# Side-chain replacements in a minibinder for CoA-disulfide reductase

The target was CoA-disulfide reductase from Eubacterium.

Target sequence: MRDNNGVEWISVNELKQIVNNGKINDYEVIDLREREEYKRRHIREAKNIPFDEFMKINDYSRVLTGRKTVIVYCVRGGSSIYAAYRLRDKGYSVKSLIGGMTEYDKYS

Starting binder sequence: PYELVKKYDDLIEKLSDEKLSDEEKYQIAKEQWPDIQKAAEGLLTPEDLESIFEQLIKEYAPNN

Co-folded model of the target and the binder:
């Protein structure tokens, strides 16, 4: 069946399961935080494209393959909502991480 | 766009307070959600916003 044309949401628990099961490379994972936060700690396989830079891109095929669902995340989820909306408008399958890296870093 | 990001992030910060009960977190989210809905007009549908709210509650206040 075709991918959902809207923005989907992914919980921290769901994303941790994908990572722990070795399936993270089935997705394109984008970390929208600043470079220093990314360097300090980031979700496995994530690429860093800070939010301001991400929103200036007109043609995402330069940074995305277009064949995988994109997972976007930021510090708490606010920026990734905007990024997900923009990707949805350009025809990408996208999921936004609820609670961002702040929630992902908790023991749950 | 900045307003939605700020309001959402402020809410998440409040919901991350481990001293709050699930019921207290639910009440905070419920009280602040109309401002987030207003800031999201033109960007997100009511259906998208409902889905986000439901996931927030499942993540932060599952036993409210």
């Amino acid at each position: 069946m075709r991918d959902n044309n809207g923005v989907e949401w992914i919980s921290v628990n769901e994303l941790k399961q994908i990572v722990n099961n070795g399936k993270i490379n089935d997705y394109e994972v984008i970390d929208l935080r600043e470079r220093e936060e990314y360097k300090r700690r980031h979700i496995r396989e994530a690429k860093n494209i800070p939010f301001d830079e991400f929103m200036k891109i007109n043609d995402y095929s330069r940074v995305l393959t277009g064949r995988k669902t994109v997972i976007v995340y930021c510090v708490r989820g606010g920026s990734s909502i905007y990024a997900a909306y923009r990707l949805r408008d350009k025809g990408y399958s996208v999921k936004s991480l609820i609670g961002g890296m702040t929630e992902y870093d908790k023991y749950s | 766009p900045y307003e939605l990001v700020k309001k959402y992030d402020d809410l998440i910060e409040k919901l991350s307070d481990e001293k709050l009960s699930d019921e207290e977190k639910y009440q905070i989210a419920k009280e602040q959600w109309p401002d987030i809905q207003k800031a999201a007009e033109g960007l997100l549908t009511p259906e998208d916003l409902e889905s986000i709210f439901e996931q927030l509650i499942k993540e932060y206040a599952p036993n409210n």

Nothing was measured in the laboratory: all structures and effects on binding were computed predictions.

## Helix 1 and the far end of helix 3

The first candidate carried E13K in binder helix 1, where the glutamate only grazed target R76. Predicted affinity was essentially unchanged, and the starting sequence remained the working design. The lysine lay against R76, so any benefit from packing may have been offset by repulsion between positive charges.

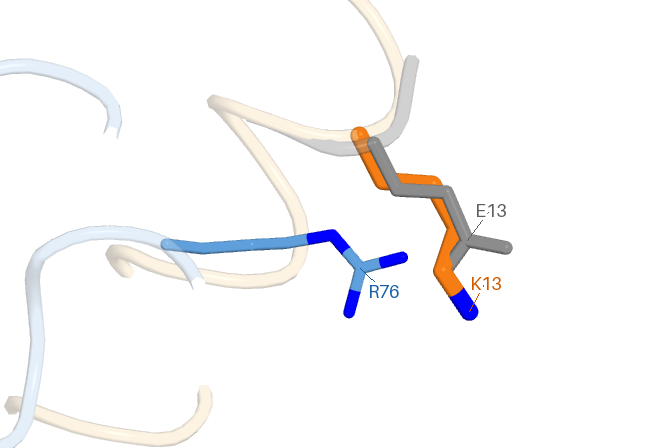
Binder E13K beside target R76, with the old side chain gray, the new one orange and target residues blue. Here and below, any dashes link polar atoms that lie close in one sampled model; the description keeps to bonds found in a majority of the models.

Y60H replaced a helix 3 tyrosine that rested against target E103 and hydrogen-bonded to it. Predicted affinity decreased, and the tyrosine stayed. The histidine variant could not be placed reliably, so its contacts offered no explanation, although a shorter side chain might have struggled to reach the same surface.

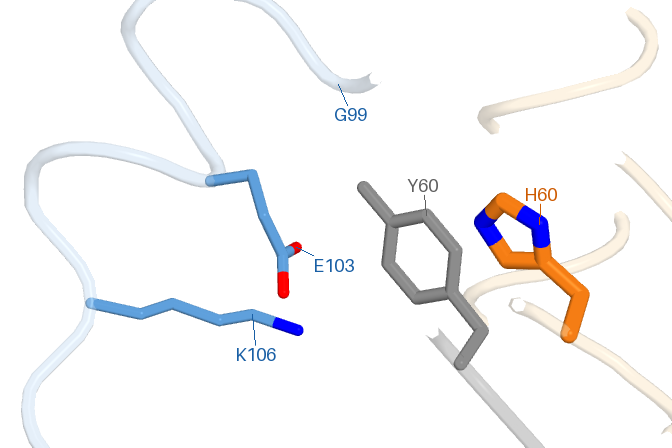
Binder Y60H with target G99, E103 and K106.

V5I enlarged a helix 1 valine that touched target G78, S79 and Y82. The replacement was computed to be favorable and entered the working design. Isoleucine kept G78 and S79 and exchanged Y82 for target F51. Its extra carbon probably extended the nonpolar contact while preserving valine's branched shape against the small glycine and serine.

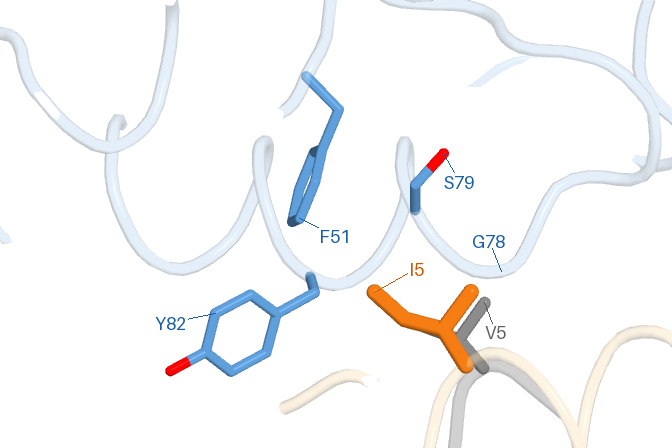
Binder V5I among target F51, G78, S79 and Y82.

One helical turn along, Y8F removed the hydroxyl from a tyrosine lying against target G77 and G78. Predicted affinity increased, and F8 was carried forward. The ring now met target I81, while binder L4 and I5 gained contact with target Y82, and binder I12 with target G77. A wholly nonpolar ring plausibly suited I81 and let the surrounding helix settle more closely.

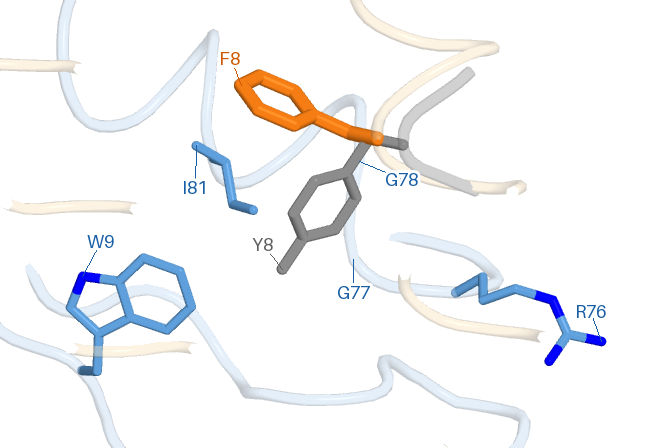
Binder Y8F near target G77, G78 and I81.

E13Y put an aromatic ring in place of the glutamate, which by now leaned on target R76. The computed effect was neutral, and E13 was retained. Tyrosine touched the same arginine. With glutamate, lysine and tyrosine faring alike, charge at this position seemed to matter little.

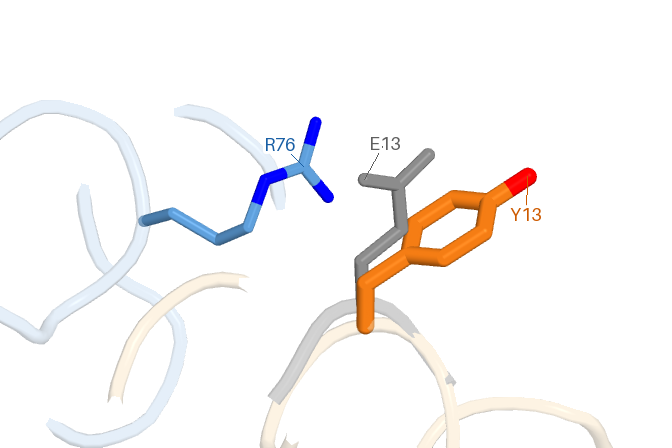
Binder E13Y beside target R76.

D9Y replaced a helix 1 aspartate that touched target R76 and hydrogen-bonded to the backbone of target G78. It was predicted to be severely damaging and was discarded. Tyrosine still reached R76, but the hydrogen bond vanished and the binder shifted, separating its P1, I12 and L44 from target F51, G77 and Y82, respectively. A short carboxylate suits an exposed backbone NH, and the bulky ring probably could neither reproduce that bond nor fit the space.

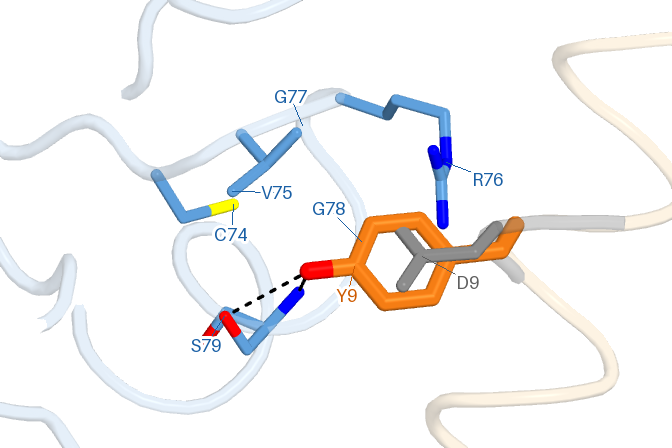
Binder D9Y against the target stretch from C74 to S79.

## The surfaces facing target Y82, Y85 and I98

L43F+E59Y changed a binder loop leucine lying on target Y82 and a helix 3 glutamate lying on target I98. Predicted affinity held level, so the pair was left out. F43 kept Y82, and Y59 touched target S11 as well as I98, but binder P1 lost target F51 and binder L4 lost Y82. Gains and losses may have cancelled, though the separate effects were unknown.

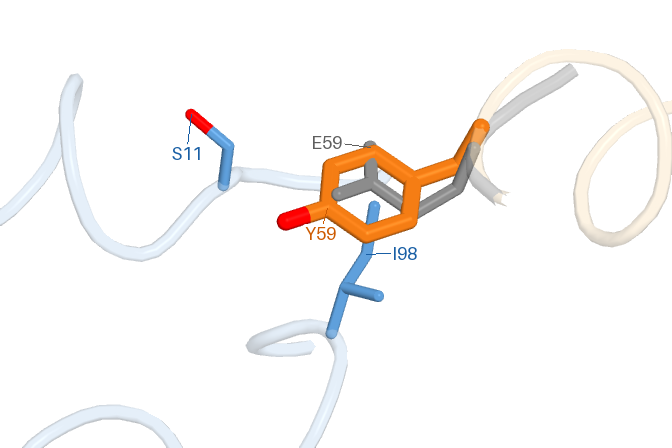
Binder E59Y with target S11 and I98.

In helix 1, L4M+F8N altered the leucine touching target Y82 and the phenylalanine touching target I81. The combination was computed to be strongly unfavorable and was dropped. M4 stayed on Y82 and N8 hydrogen-bonded to it, but position 8 no longer covered I81. Binder P1 and Y2 also left target F51, and binder I12 left target G77. Loss of the nonpolar ring was a likely cause, although the methionine could have contributed.

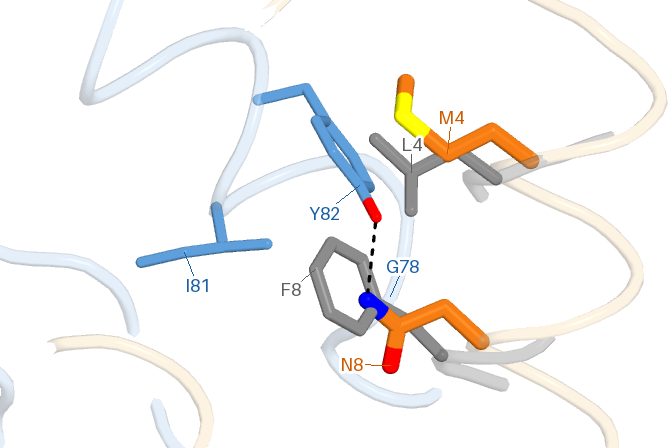
Binder L4M+F8N with target G78, I81 and Y82.

E59D shortened the acidic side chain resting on target I98. Predicted affinity decreased sharply, and the working design kept E59. Aspartate only skimmed target S11 and I98, and the binder moved. Some contacts formed, including binder L43 with target Y85, but binder P1 lost target F51 and Y82, and binder Y2 lost its hydrogen bond to target D52. Since the charge was conserved, the missing reach toward I98 was the likelier problem.

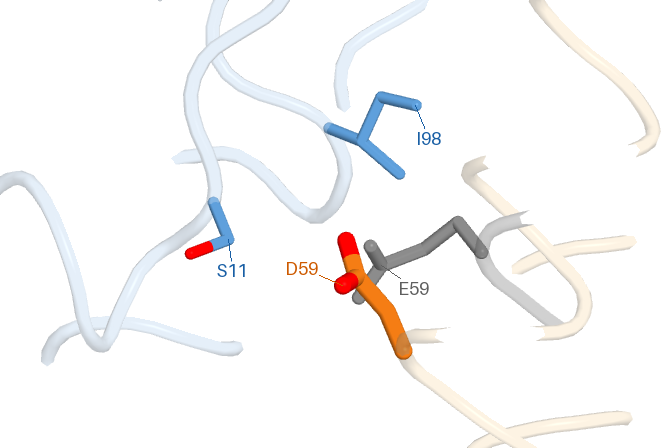
Binder E59D with target S11 and I98.

I52T put a smaller, polar residue where a helix 3 isoleucine nestled among target W9, I81 and Y85. It was predicted to be tolerated, without benefit, and was not adopted. Threonine hydrogen-bonded to Y85, and a backbone hydrogen bond linked binder D48 to the same tyrosine. These polar interactions may have compensated for the lost packing.

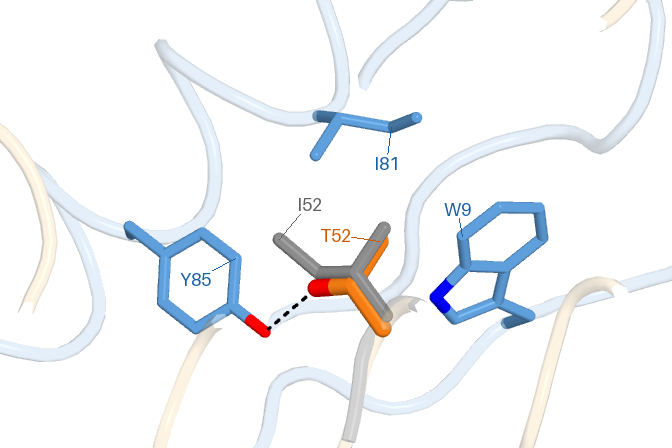
Binder I52T among target W9, I81 and Y85.

E54K+E59Y changed two helix 3 glutamates, the first without a lasting target contact and the second against target I98. This candidate was predicted to be advantageous and became the working design. K54 found no stable partner and Y59 remained on I98, so the contacts alone did not explain the gain. A ring may have covered I98 better, or the binder may have profited from less negative charge near target E103. Neither replacement was tested alone, and E59Y had brought no net gain alongside L43F, so the credit belonged to the pair.

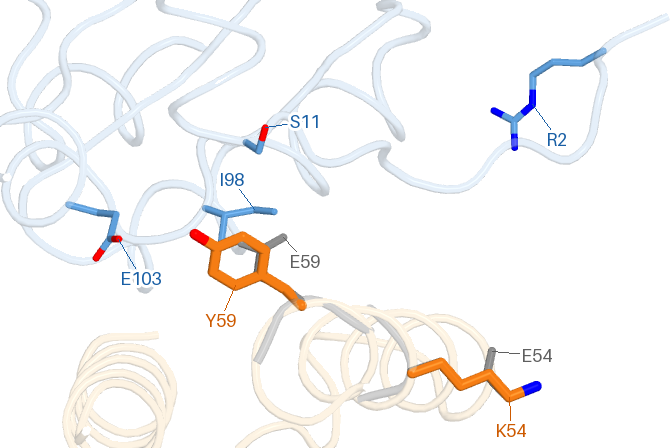
Binder E54K+E59Y with target R2, S11, I98 and E103.

## The binder's first loop and the surfaces facing target W9 and F51

Q55N shortened a helix 3 glutamine that lay against W9, in a strand of the target. Predicted affinity scarcely moved, and glutamine was kept. Asparagine still reached the tryptophan, suggesting that this broad ring could accommodate either length of amide side chain.

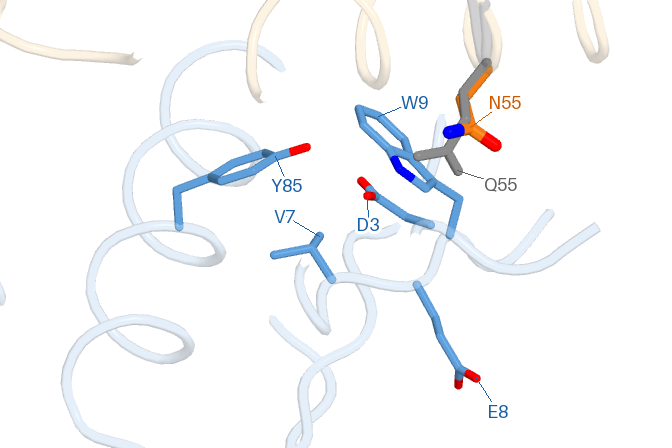
Binder Q55N near target V7, E8, W9 and Y85.

E18P introduced proline into the loop after helix 1, at a position with no persistent target partner. It was computed to be neutral and was not carried forward. Proline likewise stayed clear of the target, and any stiffening of the loop apparently mattered little to the interface.

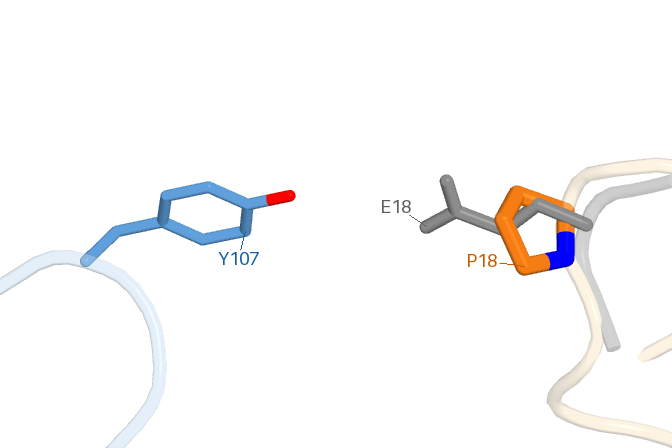
Binder E18P with target Y107.

I5M replaced the helix 1 isoleucine seated against target F51, G78, S79 and Y82. The change was computed to be unfavorable, so isoleucine remained. Methionine kept F51 and S79 but lost G78 and Y82, and binder L4 also left Y82. New packing of binder Y2 on target D52 and binder F8 on G78 evidently did not make up the difference. Taken with V5I, this suggested that the site preferred compact, branched bulk to a long, flexible chain.

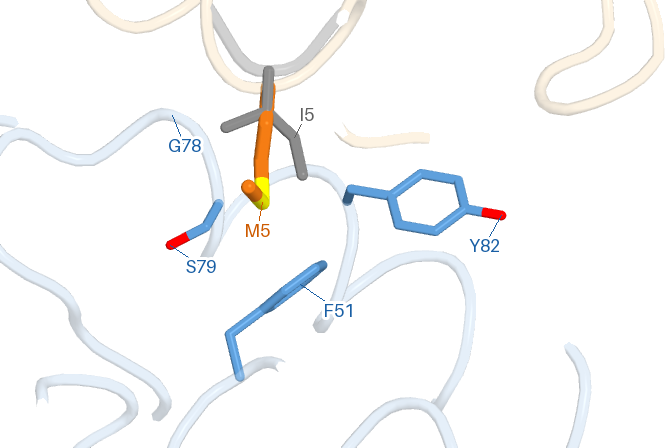
Binder I5M among target F51, G78, S79 and Y82.

L20K+S51N changed a loop leucine with no regular target contact and a helix 3 serine that just brushed target Y85. The pair was predicted to be tolerated but no better, leaving the working design as it was. K20 did not engage the target, and N51 made only glancing contact with target N5 and Y85, probably too little to matter.

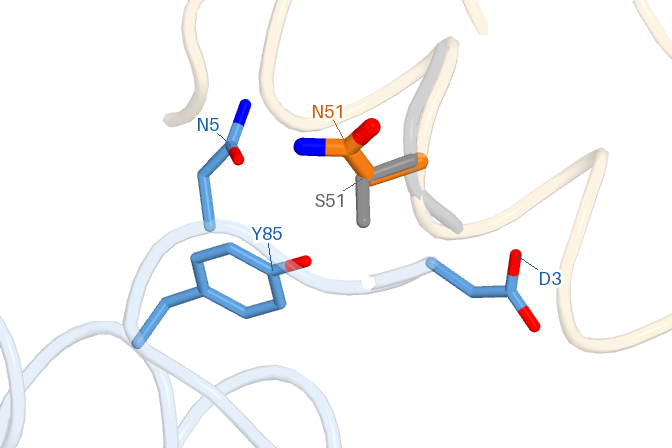
Binder S51N near target D3, N5 and Y85.

Another candidate carried L20K alone, at the same loop position away from the interface. Predicted affinity was again about equal, and leucine stayed. Lysine had no target partner, and the matching results implied that S51N had also contributed little to the preceding pair.

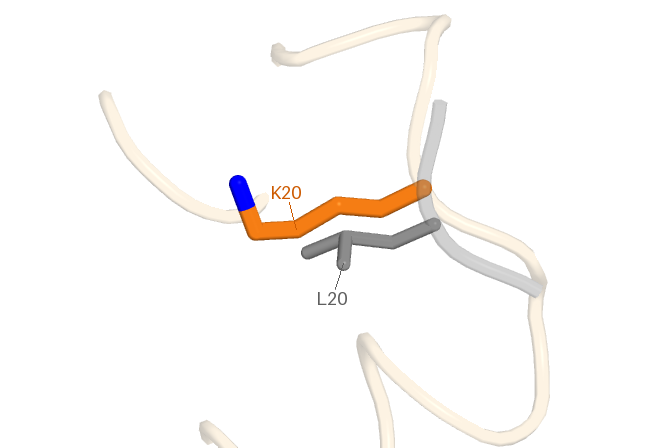
Binder L20K, with no target residue near enough to be shown.

K6R+Q55N exchanged a helix 1 lysine that lacked a stable target contact, along with the glutamine on target W9. The computed effect was negligible, and neither replacement was kept. R6 remained unengaged, N55 stayed on W9, and binder I12 picked up target R76. An additional contact thus did not necessarily raise predicted affinity.

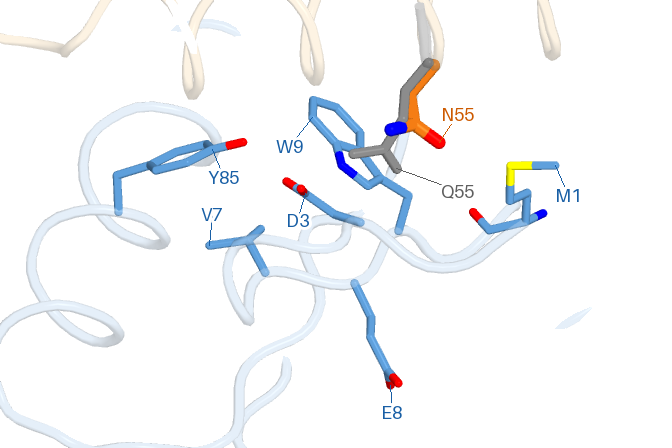
Binder Q55N with nearby target residues including D3, V7, W9 and Y85.

S51N+Q55N changed the serine at the edge of target Y85 together with the glutamine on target W9. Predicted affinity stayed much the same, as did the working design. N51 hydrogen-bonded to Y85 and N55 retained W9, while binder D48 gained a backbone hydrogen bond with Y85 and binder I12 touched target R76. The new hydrogen bonds may simply have replaced comparable ones to water.

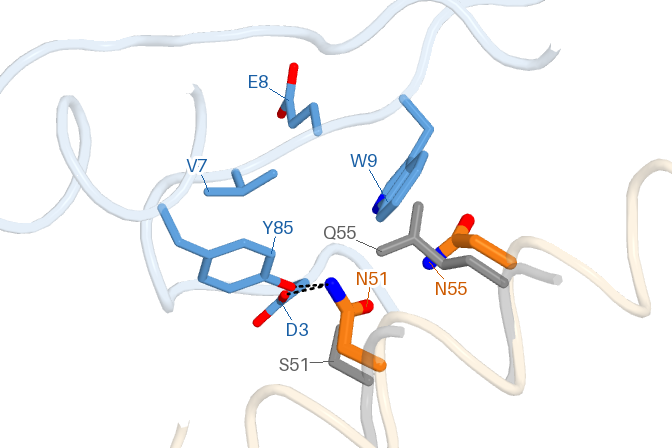
Binder S51N+Q55N near target V7, W9 and Y85.

Y2M replaced a tyrosine at the start of helix 1 that leaned on target F51 and hydrogen-bonded to target D52. It was predicted to be tolerated, with no advantage, and Y2 was retained. Methionine held neither contact, so the tyrosine's interactions probably contributed less than their appearance suggested.

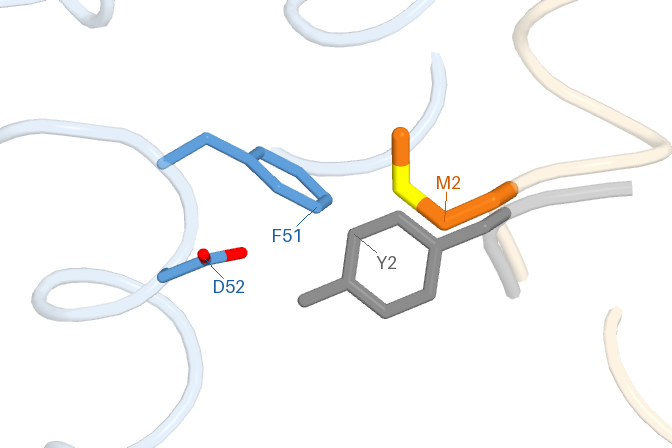
Binder Y2M beside target F51 and D52.

## The interface as a whole

The best design carried V5I+Y8F+E54K+E59Y, and its predicted affinity was far above that of the starting binder.

Final binder sequence: PYELIKKFDDLIEKLSDEKLSDEEKYQIAKEQWPDIQKAAEGLLTPEDLESIFKQLIKYYAPNN

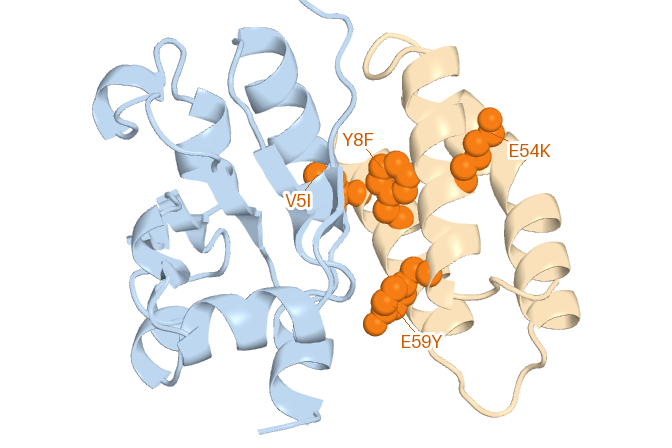
The final complex, with the target pale blue, the binder pale orange and side chains that differ from the start as orange spheres.

The predictions favored a binder whose helix 1 fitted closely against target F51 and the stretch from R76 to Y82. That meant a branched isoleucine at binder position 5, a nonpolar phenylalanine at 8 against target I81, and aspartate at 9 to bond with the backbone of target G78. On helix 3, they favored enough length at 59 to reach target I98, best as tyrosine accompanied by binder K54, and tyrosine over histidine at 60, which also ended up against I98.

Between these regions, binder L43 and L44 covered target Y82, and binder D48 formed a salt bridge with target R88, although positions 44 and 48 were never varied. Binder positions 51, 52 and 55, facing target W9 and Y85, accepted the polar alternatives tried, and replacements at 2, 6, 13, 18 and 20 made little computed difference. The predictions argued against a flexible methionine at 5, a bulky ring at 9, a shortened acid at 59, histidine at 60 and, less certainly, a small polar residue at 8.